The target is 6-O-methylguanine-DNA methyltransferase from Saccharomycetales: MNLDDEKKAFHYAVYDTVSRIPHGNVTTYGHIAYLIGRPQNSRQVGSSLKHLRYIRERLNQEGAGLGEVPWWRVVNSAGIISPRNFGEFEQATLLRGEGVVVSERHKMDLEQYGWFPDDVE

The starting binder is a nanobody: QVQLVESGGGLVQPGGRLRLSCAASGFTKRIIYMQWYRQSPGTERELVAAIFSRDGFTDYGDSVKGRFTISRDNAKTTVYLEMNSLKPEDTATYYCSAWQPGGEYWGRGTQVTVSS

The predicted pose of the binder on its target:
Amino acid sequence: MNLDDEKKAFHYAVYDTVSRIPHGNVTTYGHIAYLIGRPQNSRQVGSSLKHLRYIRERLNQEGAGLGEVPWWRVVNSAGIISPRNFGEFEQATLLRGEGVVVSERHKMDLEQYGWFPDDVE
Amino acid sequence: QVQLVESGGGLVQPGGRLRLSCAASGFTKRIIYMQWYRQSPGTERELVAAIFSRDGFTDYGDSVKGRFTISRDNAKTTVYLEMNSLKPEDTATYYCSAWQPGGEYWGRGTQVTVSS
């Protein structure tokens, strides 16, 4: 196997699952990793979302049919937009546009906005 | 307990065909997708094929694309690997794996040997 094929299935699972986060809600990188059966791979979920445009385009060239993926609805376990992610101000703007209260420290209330199902369809 | 059981391996001549099966049981959550991996002694494990349970999206390793087909039964609890135009380099132990929320599971493997 080349590494790309294994990563394609992982990326597809990430994007499909992230697409299920409701408008105005957020979840964590760790919870996405849990939902896709890779609970130890939250860092790789983050990397997948960071490279979303490129990887989604490649997957769609192979027939995946992925639409828009709401990457901005995924935050760290503290309810904070990671300061190491590119586009953190864009993410805060997108979340605020959905009605999520995001502080100046890029923190939000996971009790109010969190989406943590045990499984997804 | 969760079990994945592979079957259908064997000895076959180059150019031959085999059909592998992987039966899943004991899963209490939705299986996200199922995969076939293979490994020869002294090599790293290689993805052969994957099928996504919700919509049937499939993916294949470059070395098997066009020769192998992954499929599943109507109950989505058994997956198959149809292997055509087999080559000596396809010789390996073939493993089934499945992902569900909270974890990944593996079968014990079935041996495929392609030799004259």
């Amino acid at each position: 196997m080349n590494l790309d094929d294994e990563k394609k299935a992982f990326h597809y699972a990430v994007y499909d699952t992230v697409s299920r986060i409701p408008h105005g809600n957020v979840t964590t990188y760790g919870h996405i990793a849990y939902l896709i059966g890779r609970p130890q791979n939250s860092r790789q979920v983050g990397s997948s979302l960071k490279h979303l445009r490129y990887i989604r385009e490649r997957l769609n060239q192979e027939g995946a049919g992925l639409g828009e993926v709401p990457w901005w609805r995924v935050v760290n376990s503290a309810g904070i937009i990671s300061p190491r992610n590119f586009g953190e101000f864009e993410q805060a703007t997108l979340l605020r546009g959905e009605g999520v209260v995001v502080s100046e420290r890029h923190k939000m209330d996971l009790e109010q906005y969190g989406w943590f199902p045990d499984d997804v369809e | 307990q969760v079990q994945l059981v592979e079957s259908g391996g064997g000895l076959v001549q180059p150019g031959g065909r085999l059909r592998l099966s992987c039966a899943a049981s004991g899963f209490t959550k939705r299986i996200i997708y199922m995969q076939w991996y293979r490994q020869s002694p002294g090599t790293e494990r290689e993805l052969v094929a994957a099928i996504f349970s919700r919509d049937g999206f499939t993916d294949y390793g470059d070395s098997v694309k066009g020769r192998f087909t992954i499929s599943r039964d109507n109950a989505k609890t058994t997956v198959y690997l149809e292997m055509n135009s087999l080559k000596p380099e396809d010789t390996a132990t073939y493993y089934c794996s499945a992902w569900q929320p909270g974890g990944e599971y593996w079968g014990r493997g079935t041996q495929v040997t392609v030799s004259s």

The site spans helical target residues, including Ala9, Tyr12, Asp16, Arg20, Tyr34 and Ile36, and loop residues, including Arg38 and the acidic tail from Asp118 to Glu121. Numbering is sequential along each chain, with no antibody scheme. All structures and outcomes here are computed, not measured. Each design mutates the parent sequence, the best binder so far.

## Design 1

What happens with leucine in place of Asp55 and serine in place of Pro101?

Result: The design ranks far worse, with no reliable pose. In the parent, Asp55 hydrogen-bonds to target Tyr12, and Pro101 rests against target Tyr34, Leu35 and Asp119. Leucine's side chain cannot hydrogen-bond and serine loosens the loop, so either could be responsible.

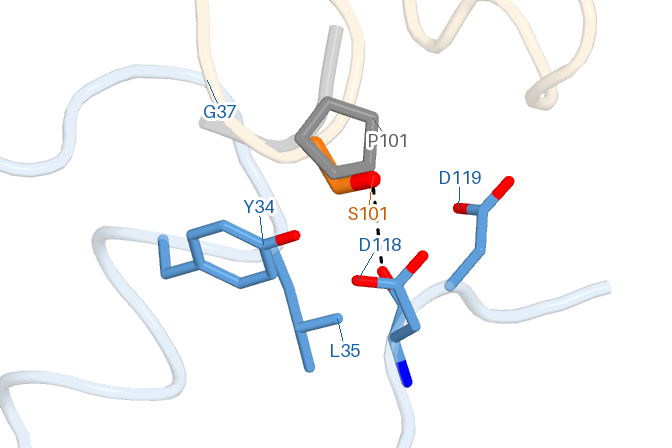
Serine in place of Pro101 near target Tyr34, Leu35 and Asp119, with old side chains gray, new ones orange and target residues blue. Throughout, dashed lines are the polar contacts of just the one model drawn; a bond that most other predictions lack is treated as absent in the text.

## Design 2

How does the binder fare with threonine in place of Phe57 and methionine in place of Glu104?

Result: Binding is predicted to weaken greatly, and placement becomes uncertain. The mutations remove a ring lying against target Tyr12, Gly63 and Ala64, and the charge that pairs with target Arg38.

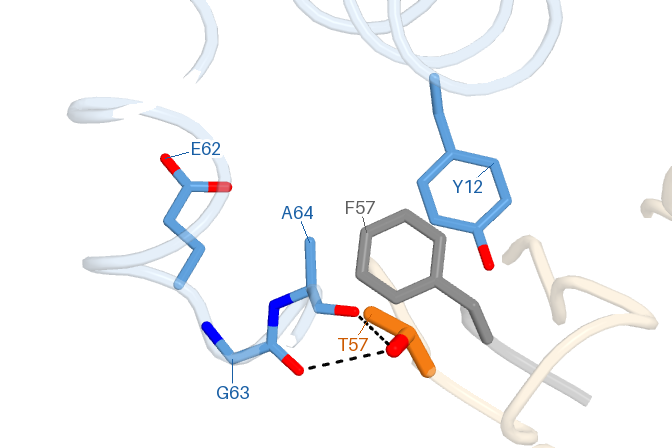
Threonine in place of Phe57, with target Tyr12, Gly63 and Ala64.

## Design 3

What follows from valine in place of Phe52 and tryptophan in place of Pro101?

Result: This design comes out far behind in the prediction, without a dependable pose. Valine probably cannot cover target Tyr12, Ala13 and Asp16 as Phe52 does, while tryptophan may crowd proline's spot beside target Tyr34.

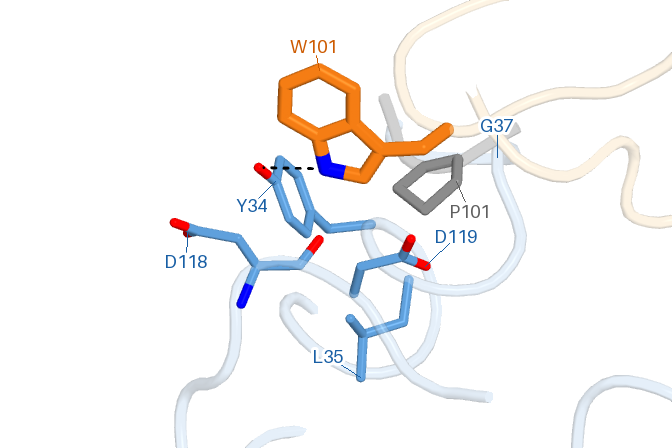
Tryptophan in place of Pro101, with target Tyr34, Leu35 and Asp119.

## Design 4

What is the effect of threonine in place of Ser53 and tyrosine in place of Phe57?

Result: The design ranks far better and becomes the parent sequence. Neither residue at 53 touches the target consistently. Tyr57 keeps the ring against target Tyr12 and Ala64 but leaves Gly63. Binder Asp55 now also leans on target Tyr12, though it nears the similarly charged Asp16. These modest shifts hardly explain the gain. Branched threonine might steady CDR2, but neither mutation is tested alone.

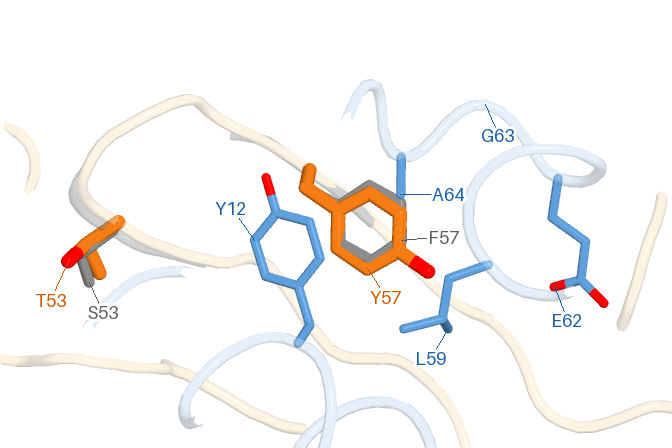
Tyrosine in place of Phe57 and threonine in place of Ser53, with target Tyr12 and Ala64.

## Design 5

How do tyrosine in place of Arg54 and threonine in place of Gly103 affect the complex?

Result: They are predicted to destabilize it greatly, and the binder docks differently. Arg54's salt bridge to target Asp16 disappears, and Tyr54 meets target Phe86 instead. Gly103 grazes target Gly37 and Pro39, whereas Thr103 has no lasting partner. Losing the charge pair may help dislodge the binder.

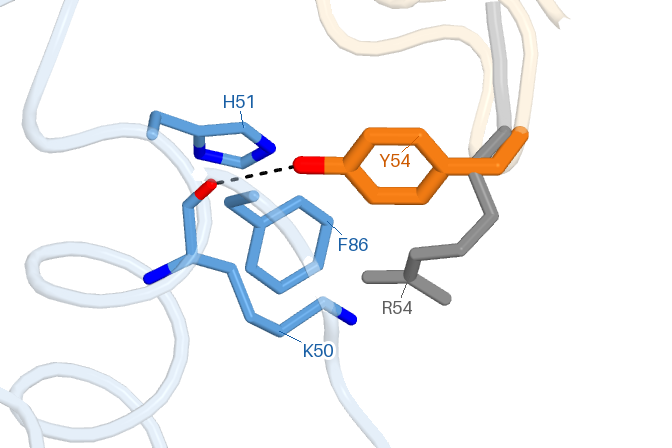
Tyrosine in place of Arg54 near target Phe86, with the old binder overlaid on the new pose.

## Design 6

What about asparagine in place of Lys29 and tyrosine in place of Gly102?

Result: The design is far inferior by the score and has no convincing pose. Both original residues hydrogen-bond to target Tyr34, Gly102 backbone to backbone, and Lys29 also pairs with target Asp118. Asparagine lacks lysine's reach and charge, and tyrosine may obstruct the backbone's approach.

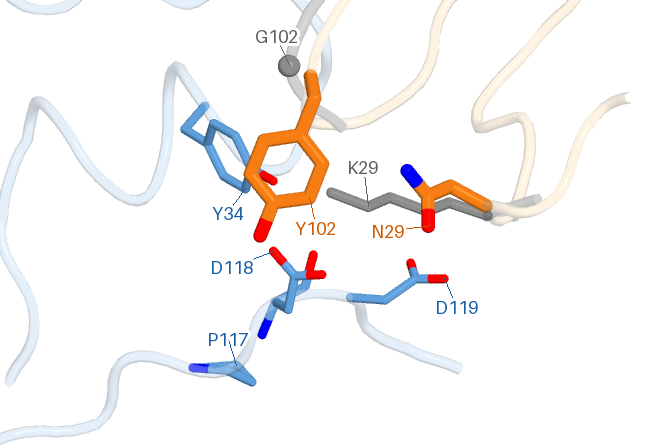
Asparagine in place of Lys29 and tyrosine in place of Gly102, overlaid on the earlier pose near target Tyr34 and Asp118.

## Design 7

Where do valine in place of Ile32 and asparagine in place of Gly102 leave the binder?

Result: It ranks far worse. Yet Val32 still touches target Ile36, Asn102 keeps the backbone bond to target Tyr34 and adds packing there, and binder Tyr37 gains a hydrogen bond to target Glu6. The contacts do not explain the drop; strain in a turn suited to glycine is one possibility.

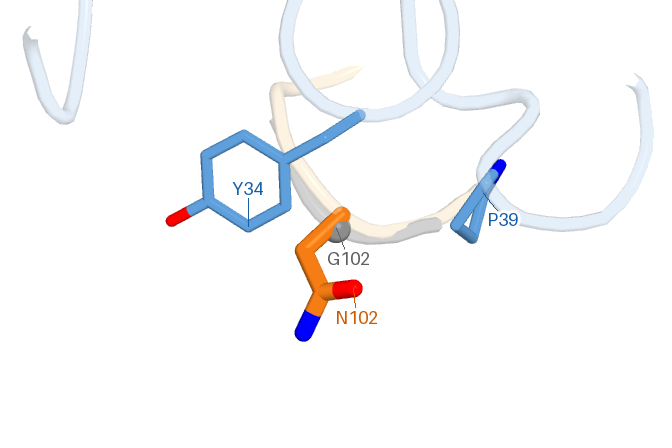
Asparagine in place of Gly102, with target Tyr34 and Pro39.

## Design 8

What comes of histidine in place of Arg30 and valine in place of Ile32?

Result: The pair is predicted to strengthen binding, and this design becomes the parent sequence. His30 keeps the backbone bond to target Asp119 and the packing on Glu121, giving up a hydrogen bond to the Val120 backbone. Val32 stays against target Ile36, which binder Trp99 now reaches too, perhaps because valine leaves more room. Since valine appears in both, design 7's drop more likely stems from Asn102.

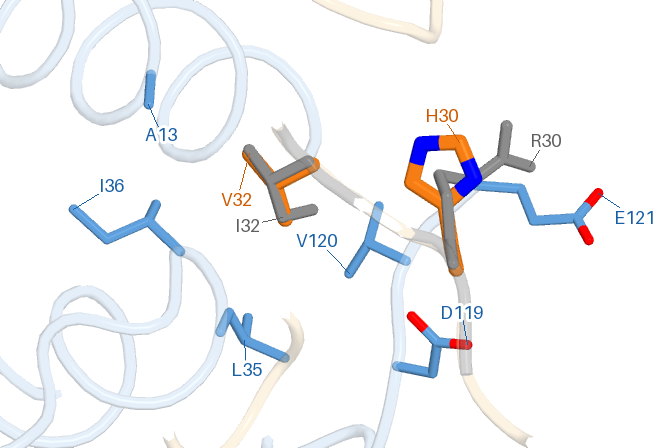
Histidine in place of Arg30 and valine in place of Ile32, with target Ile36, Asp119 and Glu121.

## Design 9

How does a design with tyrosine in place of Arg54 and arginine in place of Pro101 compare?

Result: It falls far behind in the prediction and adopts another pose. Tyr54 again trades target Asp16 for Phe86, while Arg101 leaves the target's Tyr34 patch to pair with Glu90. The new salt bridge apparently cannot make up for the original contacts.

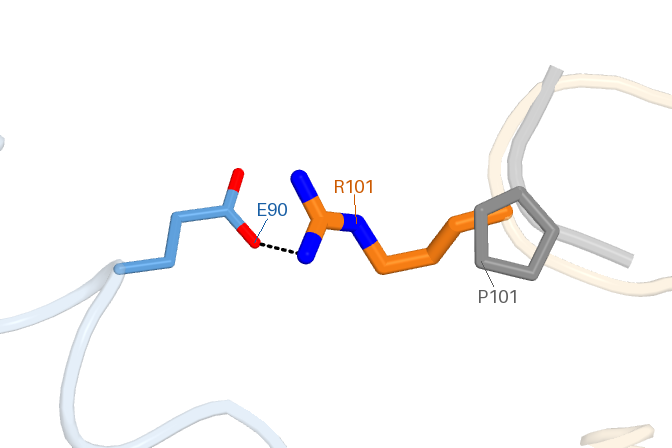
Arginine in place of Pro101 near target Glu90, with the old binder overlaid on the new pose.

## Design 10

What happens with arginine in place of both His30 and Tyr33?

Result: The design ranks far worse. Arg30 regains the bond to target Val120 but loses Glu121. Arg33 forms a salt bridge with target Glu6 and still touches Ala9, but loses tyrosine's hydrogen bond to the Ala9 backbone and its contact with Ala13. Binder Phe52 also slips off target Asp16. Arg30 is present in design 4, so losing the ring at 33 is the likelier main cause.

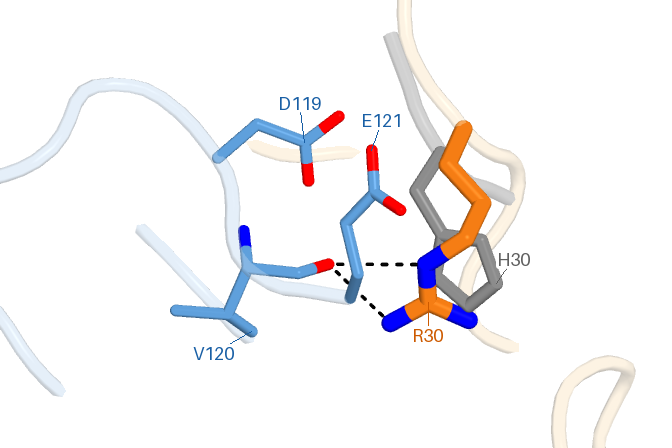
Arginine in place of His30, with target Asp119, Val120 and Glu121.

## Design 11

What do isoleucine in place of Val32 and aspartate in place of Glu104 do?

Result: They are predicted to weaken binding. Ile32 still meets target Ile36, and the shorter Asp104 keeps the salt bridge to target Arg38 and packs against it. However, binder Trp99 loses target Ile36, and binder Asp55 stops leaning on target Tyr12. This fits the idea that valine makes room for Trp99, though aspartate may contribute.

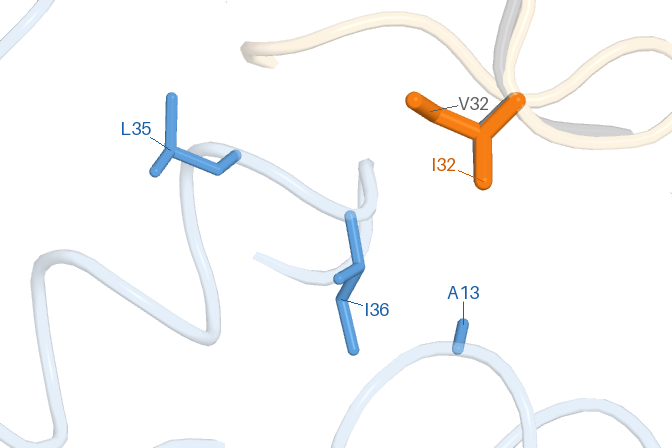
Isoleucine in place of Val32, with target Ala13, Leu35 and Ile36.

## Design 12

What follows from glutamine in place of Arg54 and proline in place of Gly102?

Result: The design is far inferior by the score, and the pose changes. Neutral Gln54 gives up target Asp16 and only brushes Arg84. Pro102 makes no sustained contact; it lacks the backbone NH that glycine can offer target Tyr34.

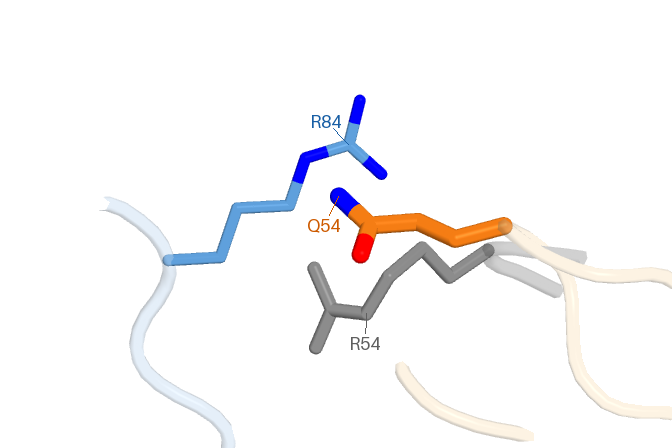
Glutamine in place of Arg54 near target Arg84, with the old binder overlaid on the new pose.

## Design 13

How does the complex respond to aspartate in place of both Tyr57 and Gly103?

Result: The mutations are predicted to destabilize it severely, leaving no trustworthy pose. Asp57 removes the ring from target Tyr12 and Ala64, and Asp103 adds bulk where glycine skims target Gly37 and Pro39. Extra negative charge may also suit this largely acidic site poorly.

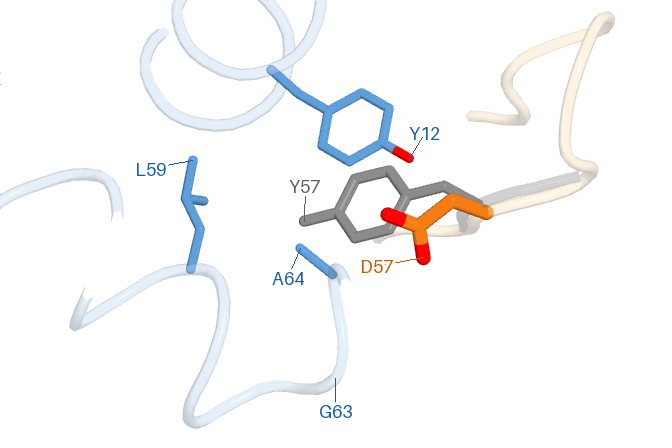
Aspartate in place of Tyr57, overlaid on the earlier pose near target Tyr12 and Ala64.

## Design 14

What about tyrosine in place of Lys29 and threonine in place of Glu104?

Result: Predicted binding is much weaker, and the binder cannot be placed reliably. Neither neutral replacement can keep the parent's salt bridges, from Lys29 to target Asp118 and from Glu104 to target Arg38, which plausibly help orient the loops.

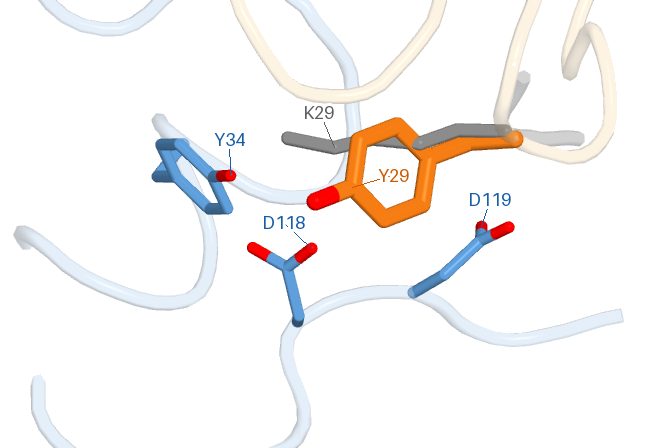
Tyrosine in place of Lys29, overlaid on the earlier pose near target Tyr34, Asp118 and Asp119.

## Design 15

What is the effect of phenylalanine in place of Tyr57 and methionine in place of Gly102?

Result: The design ranks far worse, and its pose is uncertain. Phe57 sits against target Tyr12 in the starting complex, so suspicion falls mainly on Met102, another replacement for the glycine that bonds to target Tyr34.

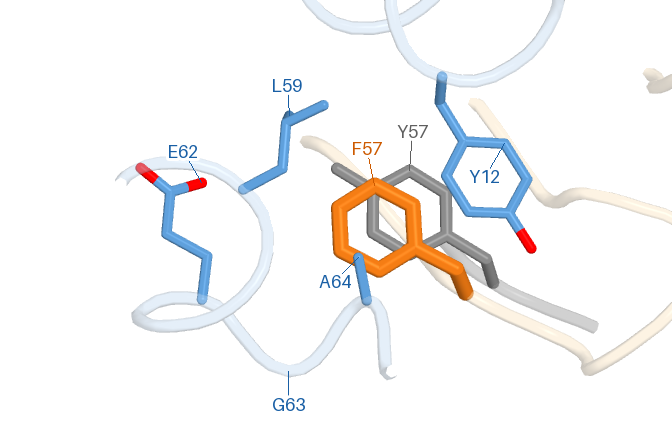
Phenylalanine in place of Tyr57, with target Tyr12, Gly63 and Ala64.

## Design 16

How do arginine in place of Lys29 and arginine in place of Tyr33 fare?

Result: They come out far behind in the prediction. Arg29 keeps the hydrogen bond to target Tyr34 but, despite its charge, loses Asp118 and Asp119. Arg33 again touches target Ala9 without tyrosine's bond to its backbone or contact with Ala13. Shape seems to matter as well as charge, though the two effects cannot be separated.

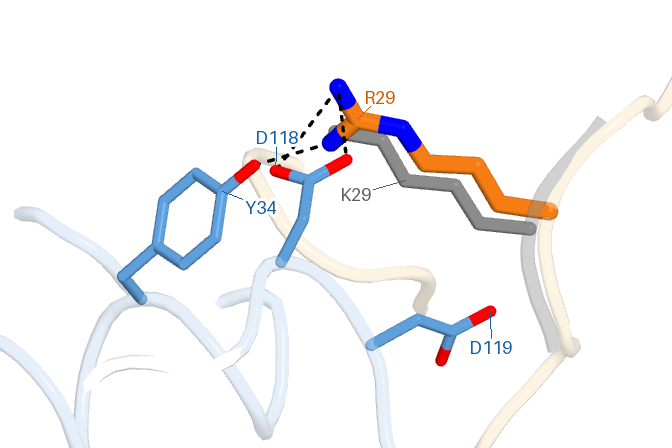
Arginine in place of Lys29, with target Tyr34, Asp118 and Asp119.

## Design 17

What comes of isoleucine in place of Val32 and histidine in place of Arg54?

Result: The design is far inferior by the score. Ile32 still touches target Ile36. His54 hydrogen-bonds to target Arg20, easing a like-charge encounter but forfeiting the salt bridge to Asp16. Binder Tyr33, Phe52 and Asp55 also lose contacts along that helix, suggesting that Arg54 helps seat its neighbors.

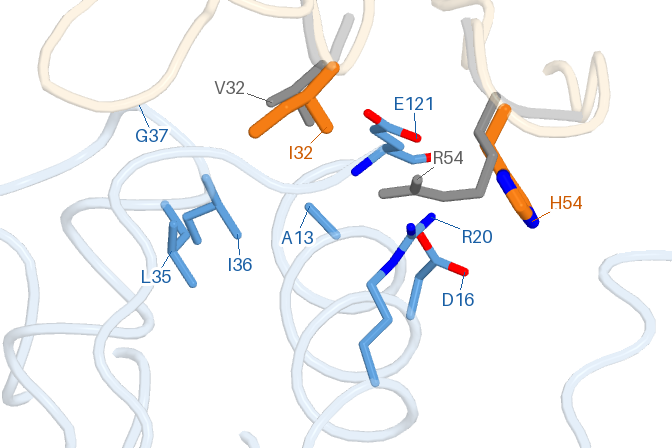
Histidine in place of Arg54 and isoleucine in place of Val32, with target Asp16, Arg20 and Ile36.

## Design 18

What happens with glutamate in place of Arg54 and asparagine in place of Tyr57?

Result: The design ranks worse and binds elsewhere in the model. Glu54, which would probably repel target Asp16, pairs with target Arg84. Asn57 leaves target Tyr12 and Ala64 for Met1 and His51, hydrogen-bonding to the Met1 backbone. These new contacts may partly offset the losses.

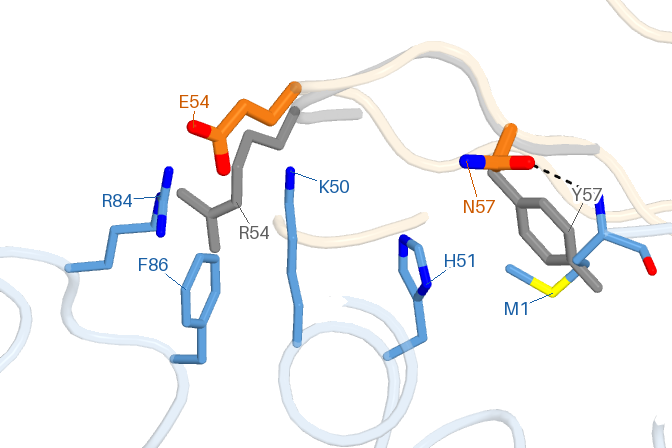
Glutamate in place of Arg54 and asparagine in place of Tyr57 near target Met1, His51 and Arg84, with the old binder overlaid on the new pose.

## What the predictions favor

The best binder is design 8: QVQLVESGGGLVQPGGRLRLSCAASGFTKHIVYMQWYRQSPGTERELVAAIFTRDGYTDYGDSVKGRFTISRDNAKTTVYLEMNSLKPEDTATYYCSAWQPGGEYWGRGTQVTVSS

It carries His30, Val32, Thr53 and Tyr57, ranks far better than the start, and has a confidently predicted interface.

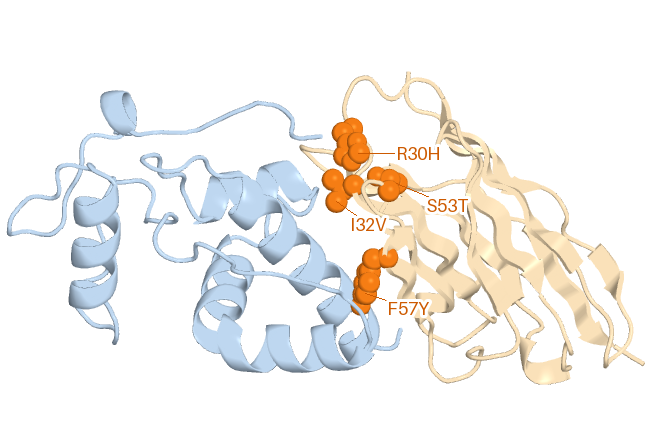
The final complex, with the target pale blue, the binder pale orange and side chains that differ from the start as orange spheres.

Because mutations come in pairs, preferences at single positions are inferences. Along the target helix from Ala9 to Asp16, the predictions favor aromatic rings at binder positions 33, 52 and 57, with Asp55 bonding to target Tyr12. They favor three charge pairs: binder Lys29 with target Asp118, binder Arg54 with target Asp16, and binder Glu104 with target Arg38. Around target Tyr34 and Ile36, they favor a compact Pro101, Gly102 and Gly103 turn, with small, hydrophobic Val32 and broad Trp99. Binder His30 with Val32 suits the neighboring acidic tail, while Thr53 accompanies Tyr57 without a steady contact of its own.

The changes to avoid are side chains on the CDR3 glycines, loss of the rings, and replacement of Arg54, which usually comes with a different pose. A new salt bridge or hydrogen bond is no assurance of stronger predicted binding when it displaces these contacts.